The target was a methylated-DNA-[protein]-cysteine S-methyltransferase DNA binding domain-containing protein from the Terrabacteria group, possibly just one domain of it: MDSFFQRVFALVRQIPEGRVATYGQVARMIGEPRKARYVGFAVHQSPGVAGGVPCHRVVFKDGSLAPGFAFGGPEAQRTLLENEGVTFLPDGRVDMKACCWEA

The starting binder was a 79-residue miniprotein: SPKPMTKAERGALHREMMKELIPIKKKSKSAEETLAKAKKVLDKYEKKLLKKYKKKDAKELMDGVRETLAYLMNISKLQ

The two are predicted to dock like this:
Amino acid sequence: MDSFFQRVFALVRQIPEGRVATYGQVARMIGEPRKARYVGFAVHQSPGVAGGVPCHRVVFKDGSLAPGFAFGGPEAQRTLLENEGVTFLPDGRVDMKACCWEA
Amino acid sequence: SPKPMTKAERGALHREMMKELIPIKKKSKSAEETLAKAKKVLDKYEKKLLKKYKKKDAKELMDGVRETLAYLMNISKLQ
């Protein structure tokens, strides 16, 4: 079992409904501040993981969404986030001032 | 004759269907009820889409929506 992936999944499960975290934020919080790209790989592989991983709550630093997000890309990710009360700027980015997780 | 589905159309249709499915998931008492009610909505959309769009595009969209619903149902237990 990949220890890094499991630490990413465990952290992402803690992101509250209605909040988002950045890939860099996740990396820093698991003690791997230089591995934001590898957090991206873990999140990309998380759909279908037993118990569920709310990978839609991980976004880029500027609030933009993943163009290759599973299940239908950024429109699916946006719909899931809006359902949880996440707000978006007019240009389609998450309102990070309002919605970024303060963990 | 059926036409290709654009990326913009796919995204808009995905959002439209999820806006109908999310209340069903929230109101239903069980996964079985959710899936039964969702099936009715999704069958309606699929019939319309197969008249307008190429079969491959319509099926890919419908599969993506079903997967998004399954994902949503799976993570709802984390709250």

The site on the target combined a helical face (E75, A76, T79, L80, N83), a loop bearing F69, F71 and G72, and a glycine-rich loop running from S46 into C55 and H56. The binder began with its first helix against the helical face, while its third helix and the tail beyond reached toward the loops. All structures and effects described here were predicted by computer, not measured. Each mutant was compared with the parent sequence, meaning the best design up to that point.

R15->M/Q79->A came out behind in the prediction. On the binder's first helix, R15 had formed salt bridges with target E75 and E82, while Q79 in the tail had no stable partner. The mutant could not be placed reliably, but losing a positive charge beside two glutamates was a plausible cause.

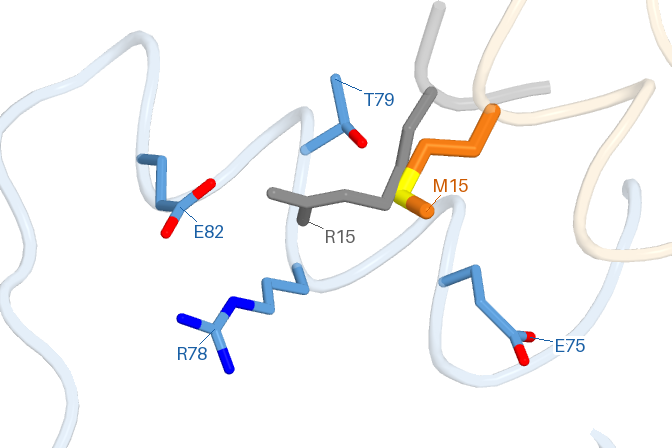
Binder R15->M near target E75, R78, T79 and E82, with the old side chain in gray, the new one in orange and target residues in blue. Throughout, dashed lines are the polar contacts of just the one model drawn; the text goes by what most predictions agree on, which may be fewer bonds.

Computed binding went down with G11->D/R15->Q/K26->R. Binder Q15 only grazed target E75 and T79, giving up both salt bridges, which probably hurt. Binder G11 had scarcely reached target E75, whereas D11 rested against P74 and E75, putting like charges close together. Binder R26 kept the lysine's hydrogen bond to target N83, and binder Y71 stopped packing against target C55.

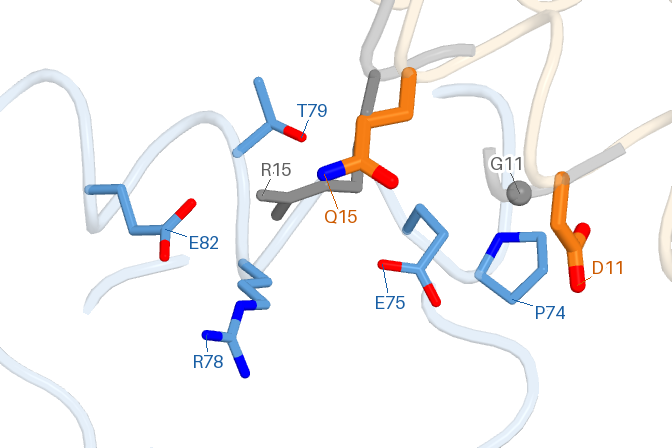
Binder R15->Q and G11->D beside target P74, E75, R78 and E82.

G11->M/R15->Y/E67->D/L72->P fell far behind in the prediction and had no dependable pose. Besides removing the charge at binder position 15, it altered two third-helix residues, E67 and L72, which had rested on target F71 and L80 respectively. Proline tends to break helices, though the four effects could not be separated.

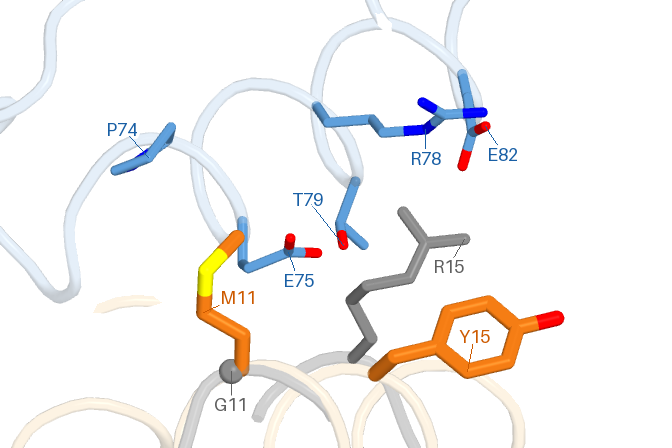
Binder R15->Y and G11->M, overlaid on the parent's pose, near target P74, E75, R78 and E82.

With G11->P/E67->Q/I75->K, computed binding dropped sharply. Binder I75, in the tail, had lain against target G52 and P54, an uncharged surface that may suit lysine poorly. Proline could also have distorted the first helix, but no trustworthy complex emerged to test either idea.

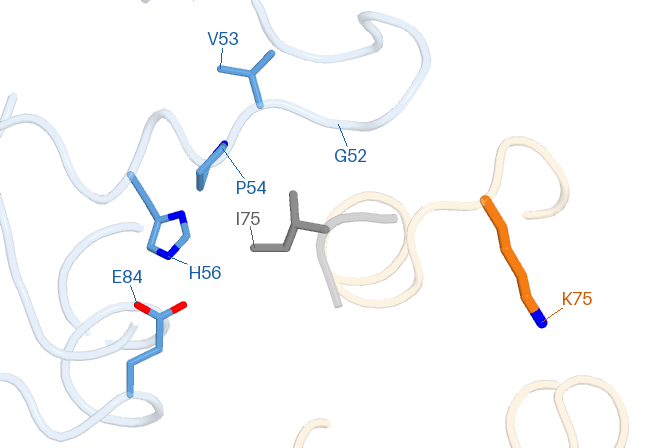
Binder I75->K, overlaid on the parent's pose, near target G52, V53, P54 and H56.

M18->R/Y71->H/L78->M came out far behind, with its predicted placement uncertain. Binder Y71, on the third helix, had hydrogen-bonded to the backbone of target V53, C55 and H56 and to the H56 side chain, while packing against C55, H56, F71 and L80. Histidine may have been too short to do all that. Binder M18 had only brushed target T79, and binder L78 had touched target P54.

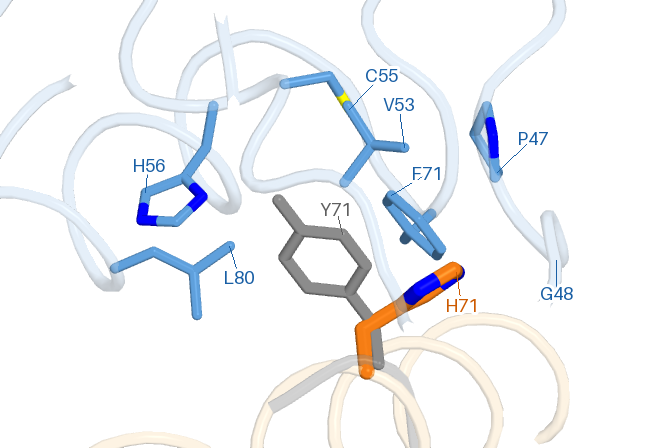
Binder Y71->H, overlaid on the parent's pose, among target V53, C55, H56, F71 and L80.

Computed binding fell steeply for R15->H/E67->D/N74->D/Q79->I, and the docking was unclear. Histidine is mostly neutral, so it was unlikely to replace the salt bridges of binder R15. The mutant also shortened binder E67 and put a charge on binder N74, which had skimmed target V49, G51 and G52.

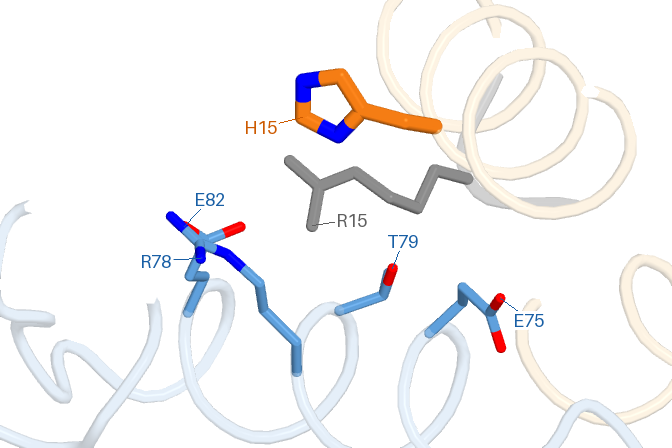
Binder R15->H facing target E75, R78, T79 and E82.

H14->M/M18->Q/K26->R/Q79->R trailed the parent sequence by a wide margin in the prediction. On the first helix, binder H14 had hydrogen-bonded to the backbone of target F71 and leaned on A76, and binder M18 had sat near target T79. Without a credible pose, the old contacts did not reveal which substitution mattered.

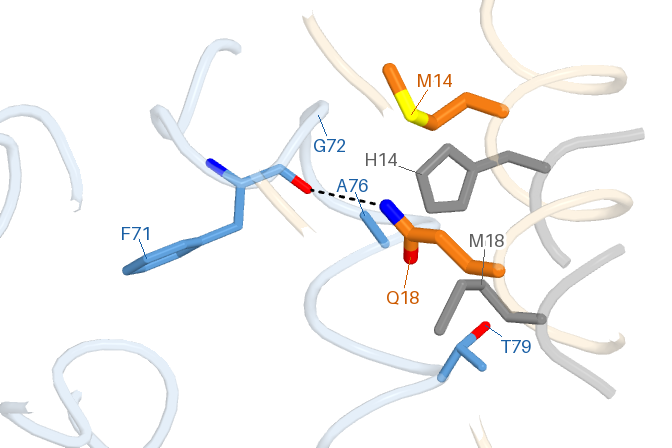
Binder H14->M and M18->Q near target F71, G72, A76 and T79.

For G11->R/I22->M/K26->D/T68->V, computed binding went down a long way and no convincing complex formed. Binder I22 and K26 had both met target N83, by packing and by a hydrogen bond respectively. Binder T68 had sat against target F71 and L80, and valine kept its shape but not its hydroxyl. Any of the four changes could have contributed.

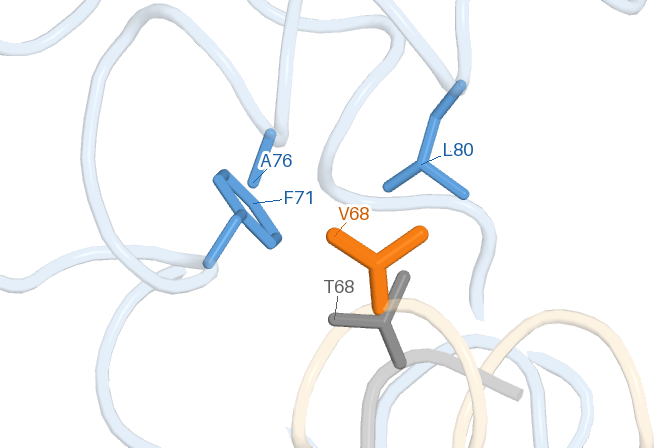
Binder T68->V beside target F71, A76 and L80.

K26->S/T68->D also landed far behind in the prediction, with no settled pose. Serine was probably too short to keep the bond from binder K26 to target N83. Aspartate at binder position 68 would have pressed a charge against target F71 and L80, usually a costly arrangement.

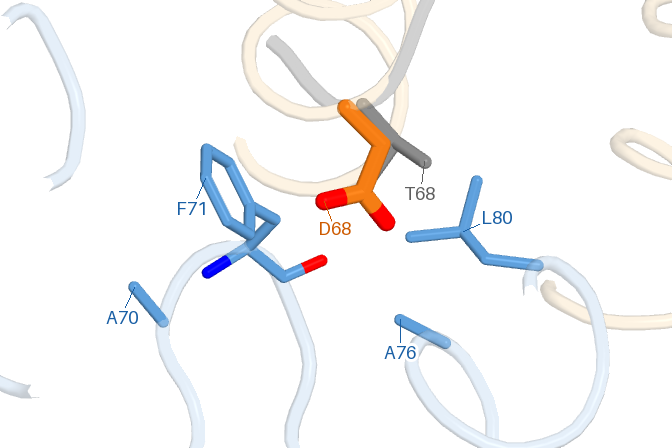
Binder T68->D, overlaid on the parent's pose, near target A70, F71, A76 and L80.

R15->K/Q79->Y came out ahead in the prediction and became the parent sequence. Binder K15 kept the salt bridge to target E82, lost the one to E75 and stayed near the like-charged R78. Binder Y79, like the glutamine, had no lasting contact. Elsewhere, binder R10 and E67 gained packing on target F69 and G72 respectively, while the bond from binder K26 to target N83 and the packing of binder Y71 on target C55 disappeared. These exchanges did not clearly explain the gain.

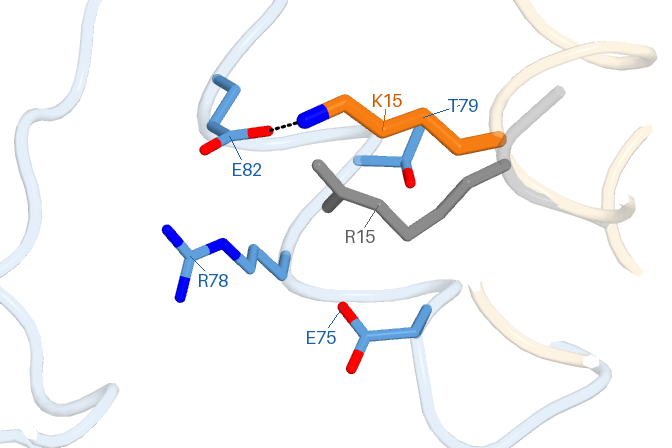
Binder R15->K alongside target E75, R78, T79 and E82.

M18->Y/G64->H/I75->L/L78->M sent computed binding far down, leaving the pose in doubt. In the new parent, binder M18 lay on target T79, binder G64 just reached target F71 and G72, and binder I75 and L78 both rested on target G52. Bulky rings at positions 18 and 64 may have crowded the interface.

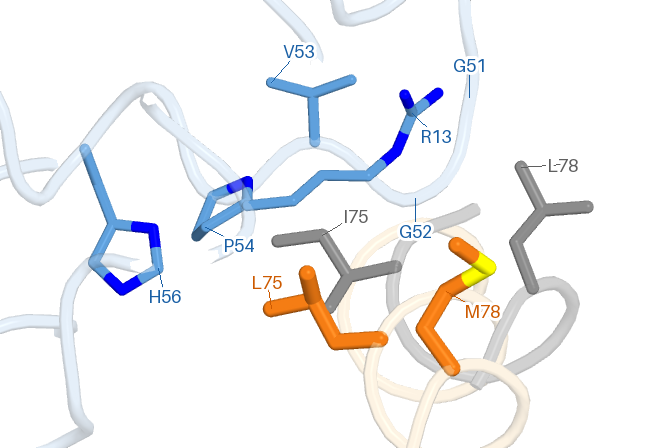
Binder I75->L and L78->M near target G51, G52, V53 and P54.

G11->D/N74->S finished far behind in the prediction and could not be docked with confidence. Binder G11 had made only glancing contact with target E75, as had binder N74 with target P47, G48, G51 and G52. Such light contacts did not account for so large a loss.

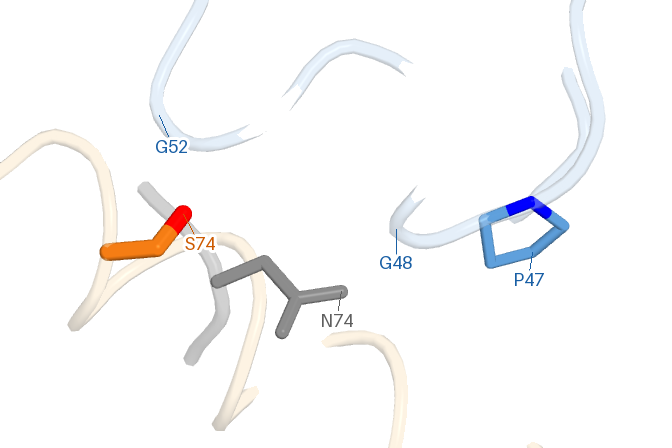
Binder N74->S next to target P47, G48 and G52.

Computed binding dropped heavily with A8->E/G64->S/E67->M. Binder A8 had no consistent partner, while on the third helix G64 had brushed target F71 and G72, and E67 had packed against G72. The mutant's pose was unreliable, so the cause remained open.

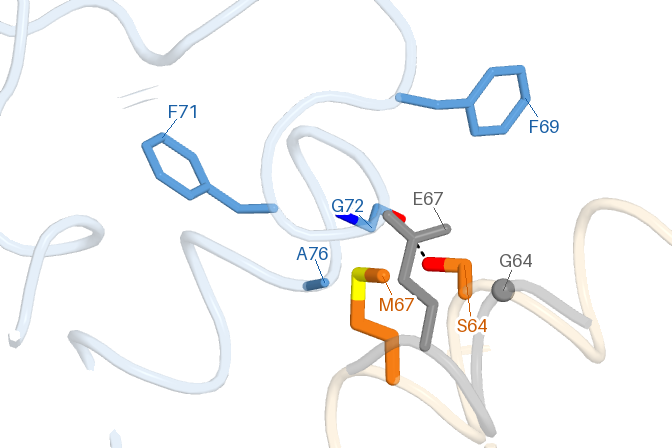
Binder E67->M and G64->S near target F69, F71, G72 and A76.

K15->R/E67->M was far behind as well, again without a firm predicted pose. Binder K15 had paired with target E82, something arginine had also done in the starting design. That cast some suspicion on the methionine in this background, although neither substitution was tried alone.

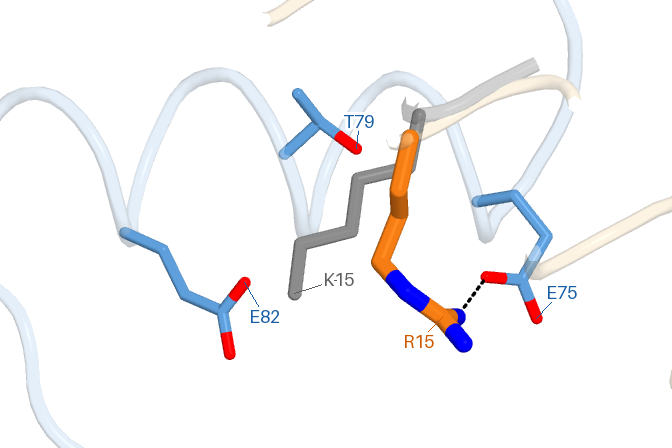
Binder K15->R near target E75, T79 and E82.

H14->V/K15->R/M18->V/K19->N came out far ahead in the prediction and was carried forward whole. All four lay on the binder's first helix. H14 had touched target A76 and M18 target T79; now V14 packed on E75 and A76, and V18 on A76 and T79. Binder R15 kept the salt bridge to target E82, and N19 hydrogen-bonded to target N83 where the lysine had held nothing steadily.

Nearby, binder I22 gained target L80, binder T68 moved from target L80 to A76, and binder R10 left target F69. The compact valines may have let the two helices sit closer, but the credit belonged to the set.

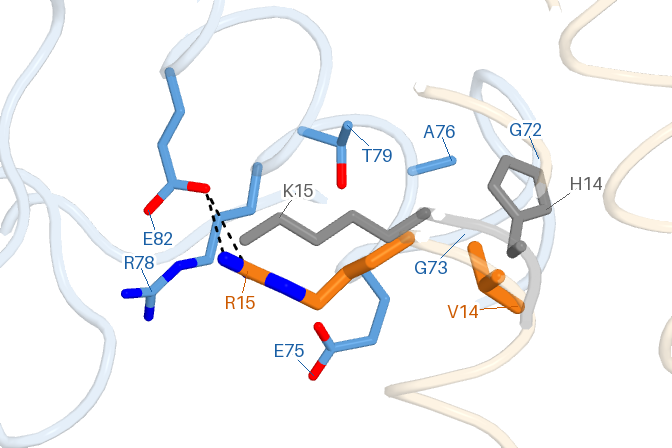
Binder K15->R and H14->V against target E75, A76, R78, T79 and E82.

Computed binding went up with G11->D/G64->S/E67->M, making it the next parent sequence. Binder S64 and M67 both packed against target F69, whereas G64 had only grazed F69 and G72, and E67 had lain on G72. Methionine suits an aromatic neighbor, which may have helped. Binder D11 packed on target E75 more fully than glycine had, despite their matching charges. All three substitutions had appeared in losing mutants, so their value seemed to depend on context, perhaps on the remodelled first helix.

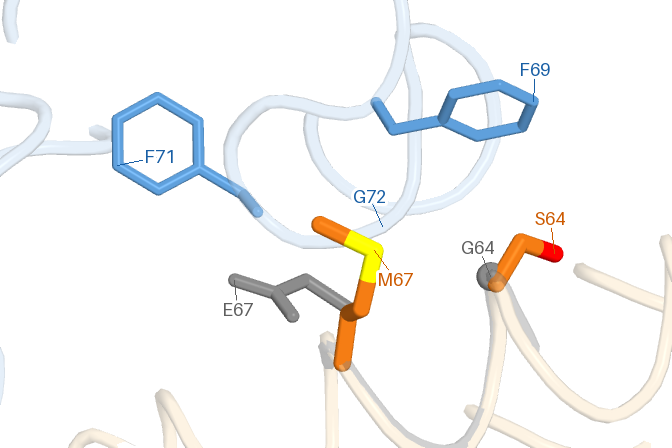
Binder E67->M and G64->S beside target F69, F71 and G72.

S64->D/N74->Q came out behind in the prediction. In the parent, binder N74 had hydrogen-bonded to the backbone of target G48 and V49 and packed on G48 and G52. The longer glutamine merely rested on P47. Binder D64 shifted from target F69 to G72, and binder M67 from F69 to target F71. Letting go of both the loop and F69 probably explained the decline.

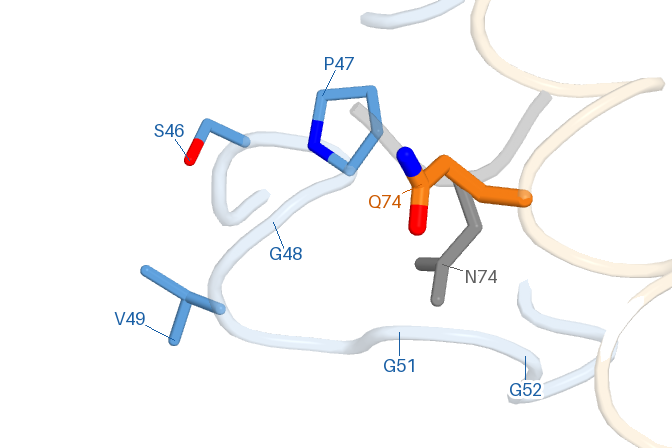
Binder N74->Q at the target loop containing P47, G48, V49 and G52.

With R15->K/V18->M, computed binding went down sharply. Binder R15 had by now paired with target E75, and lysine chose E82 instead. Binder M18 packed on target T79 and L80, giving up the valine's contact with A76. Farther off, binder N74 lost its hydrogen bonds to target G48 and V49 and moved onto P47. Both residues had served in an earlier parent, so they may simply have fitted this arrangement less well.

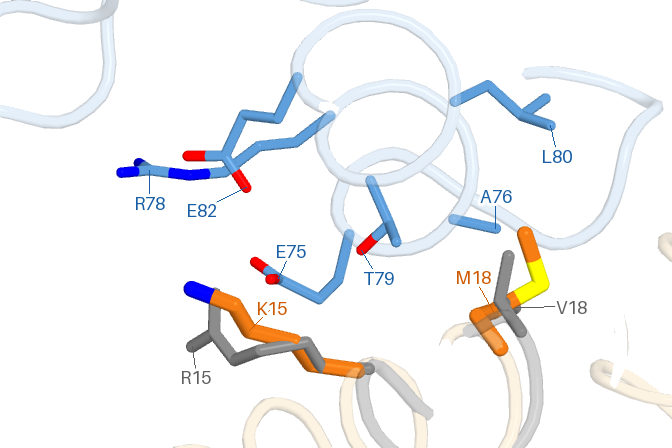
Binder V18->M and R15->K near target E75, A76, T79, L80 and E82.

M67->V/Y71->F/L72->A/N74->V ended far behind in the prediction, with no reliable pose. Phenylalanine lacked the hydroxyl that binder Y71 could offer target V53, C55 and H56, and valine lacked the amide of binder N74. Smaller side chains at binder positions 67 and 72 probably also reduced packing on target F69 and L80.

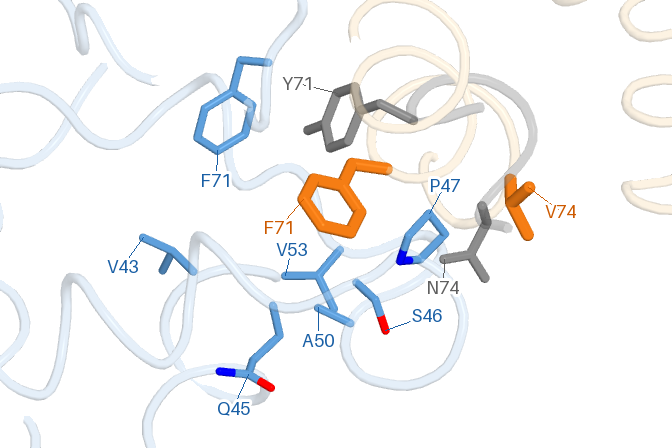
Binder Y71->F and N74->V near target S46, P47, V53 and F71.

The best design overall was the parent produced by G11->D/G64->S/E67->M. It had a confidently predicted interface and computed binding far above the start, from which it differed by G11->D/H14->V/M18->V/K19->N/G64->S/E67->M/Q79->Y.

Its sequence was: SPKPMTKAERDALVREMVNELIPIKKKSKSAEETLAKAKKVLDKYEKKLLKKYKKKDAKELMDSVRMTLAYLMNISKLY

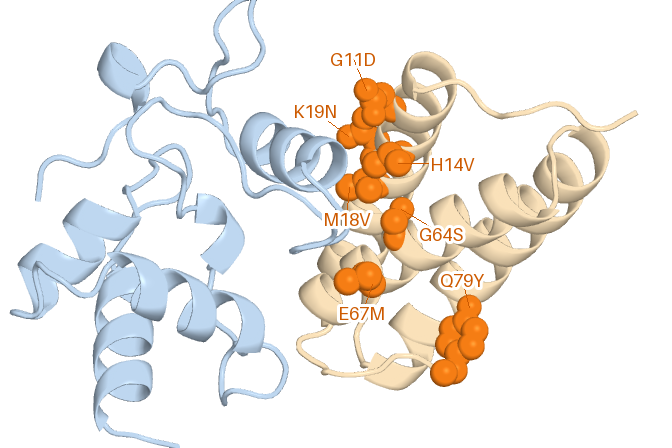
The whole final complex, with the target in pale blue, the binder in pale orange and side chains that differ from the start as orange spheres.

On the binder's first helix, the predictions favored compact hydrophobic residues at 14 and 18 over target A76, a positive charge at 15 for target E75 or E82, an asparagine at 19 for target N83, and isoleucine at 22 against target L80 and N83. On the third helix, they favored serine at 64 and methionine at 67 against target F69, though only once the first helix had changed. Binder T68 supplied a hydrogen bond to the backbone of target F71, and binder L72 covered target L80.

Binder Y71 and N74 appeared to anchor the design, the tyrosine at target V53, C55 and H56 and the asparagine at G48 and V49; every mutant that replaced either came out behind. The predictions also disfavored mutants with a neutral residue at binder position 15, an aspartate at 68 or a proline in a contacting helix. Since substitutions always came in groups, these preferences were inferences about combinations rather than rules for single residues.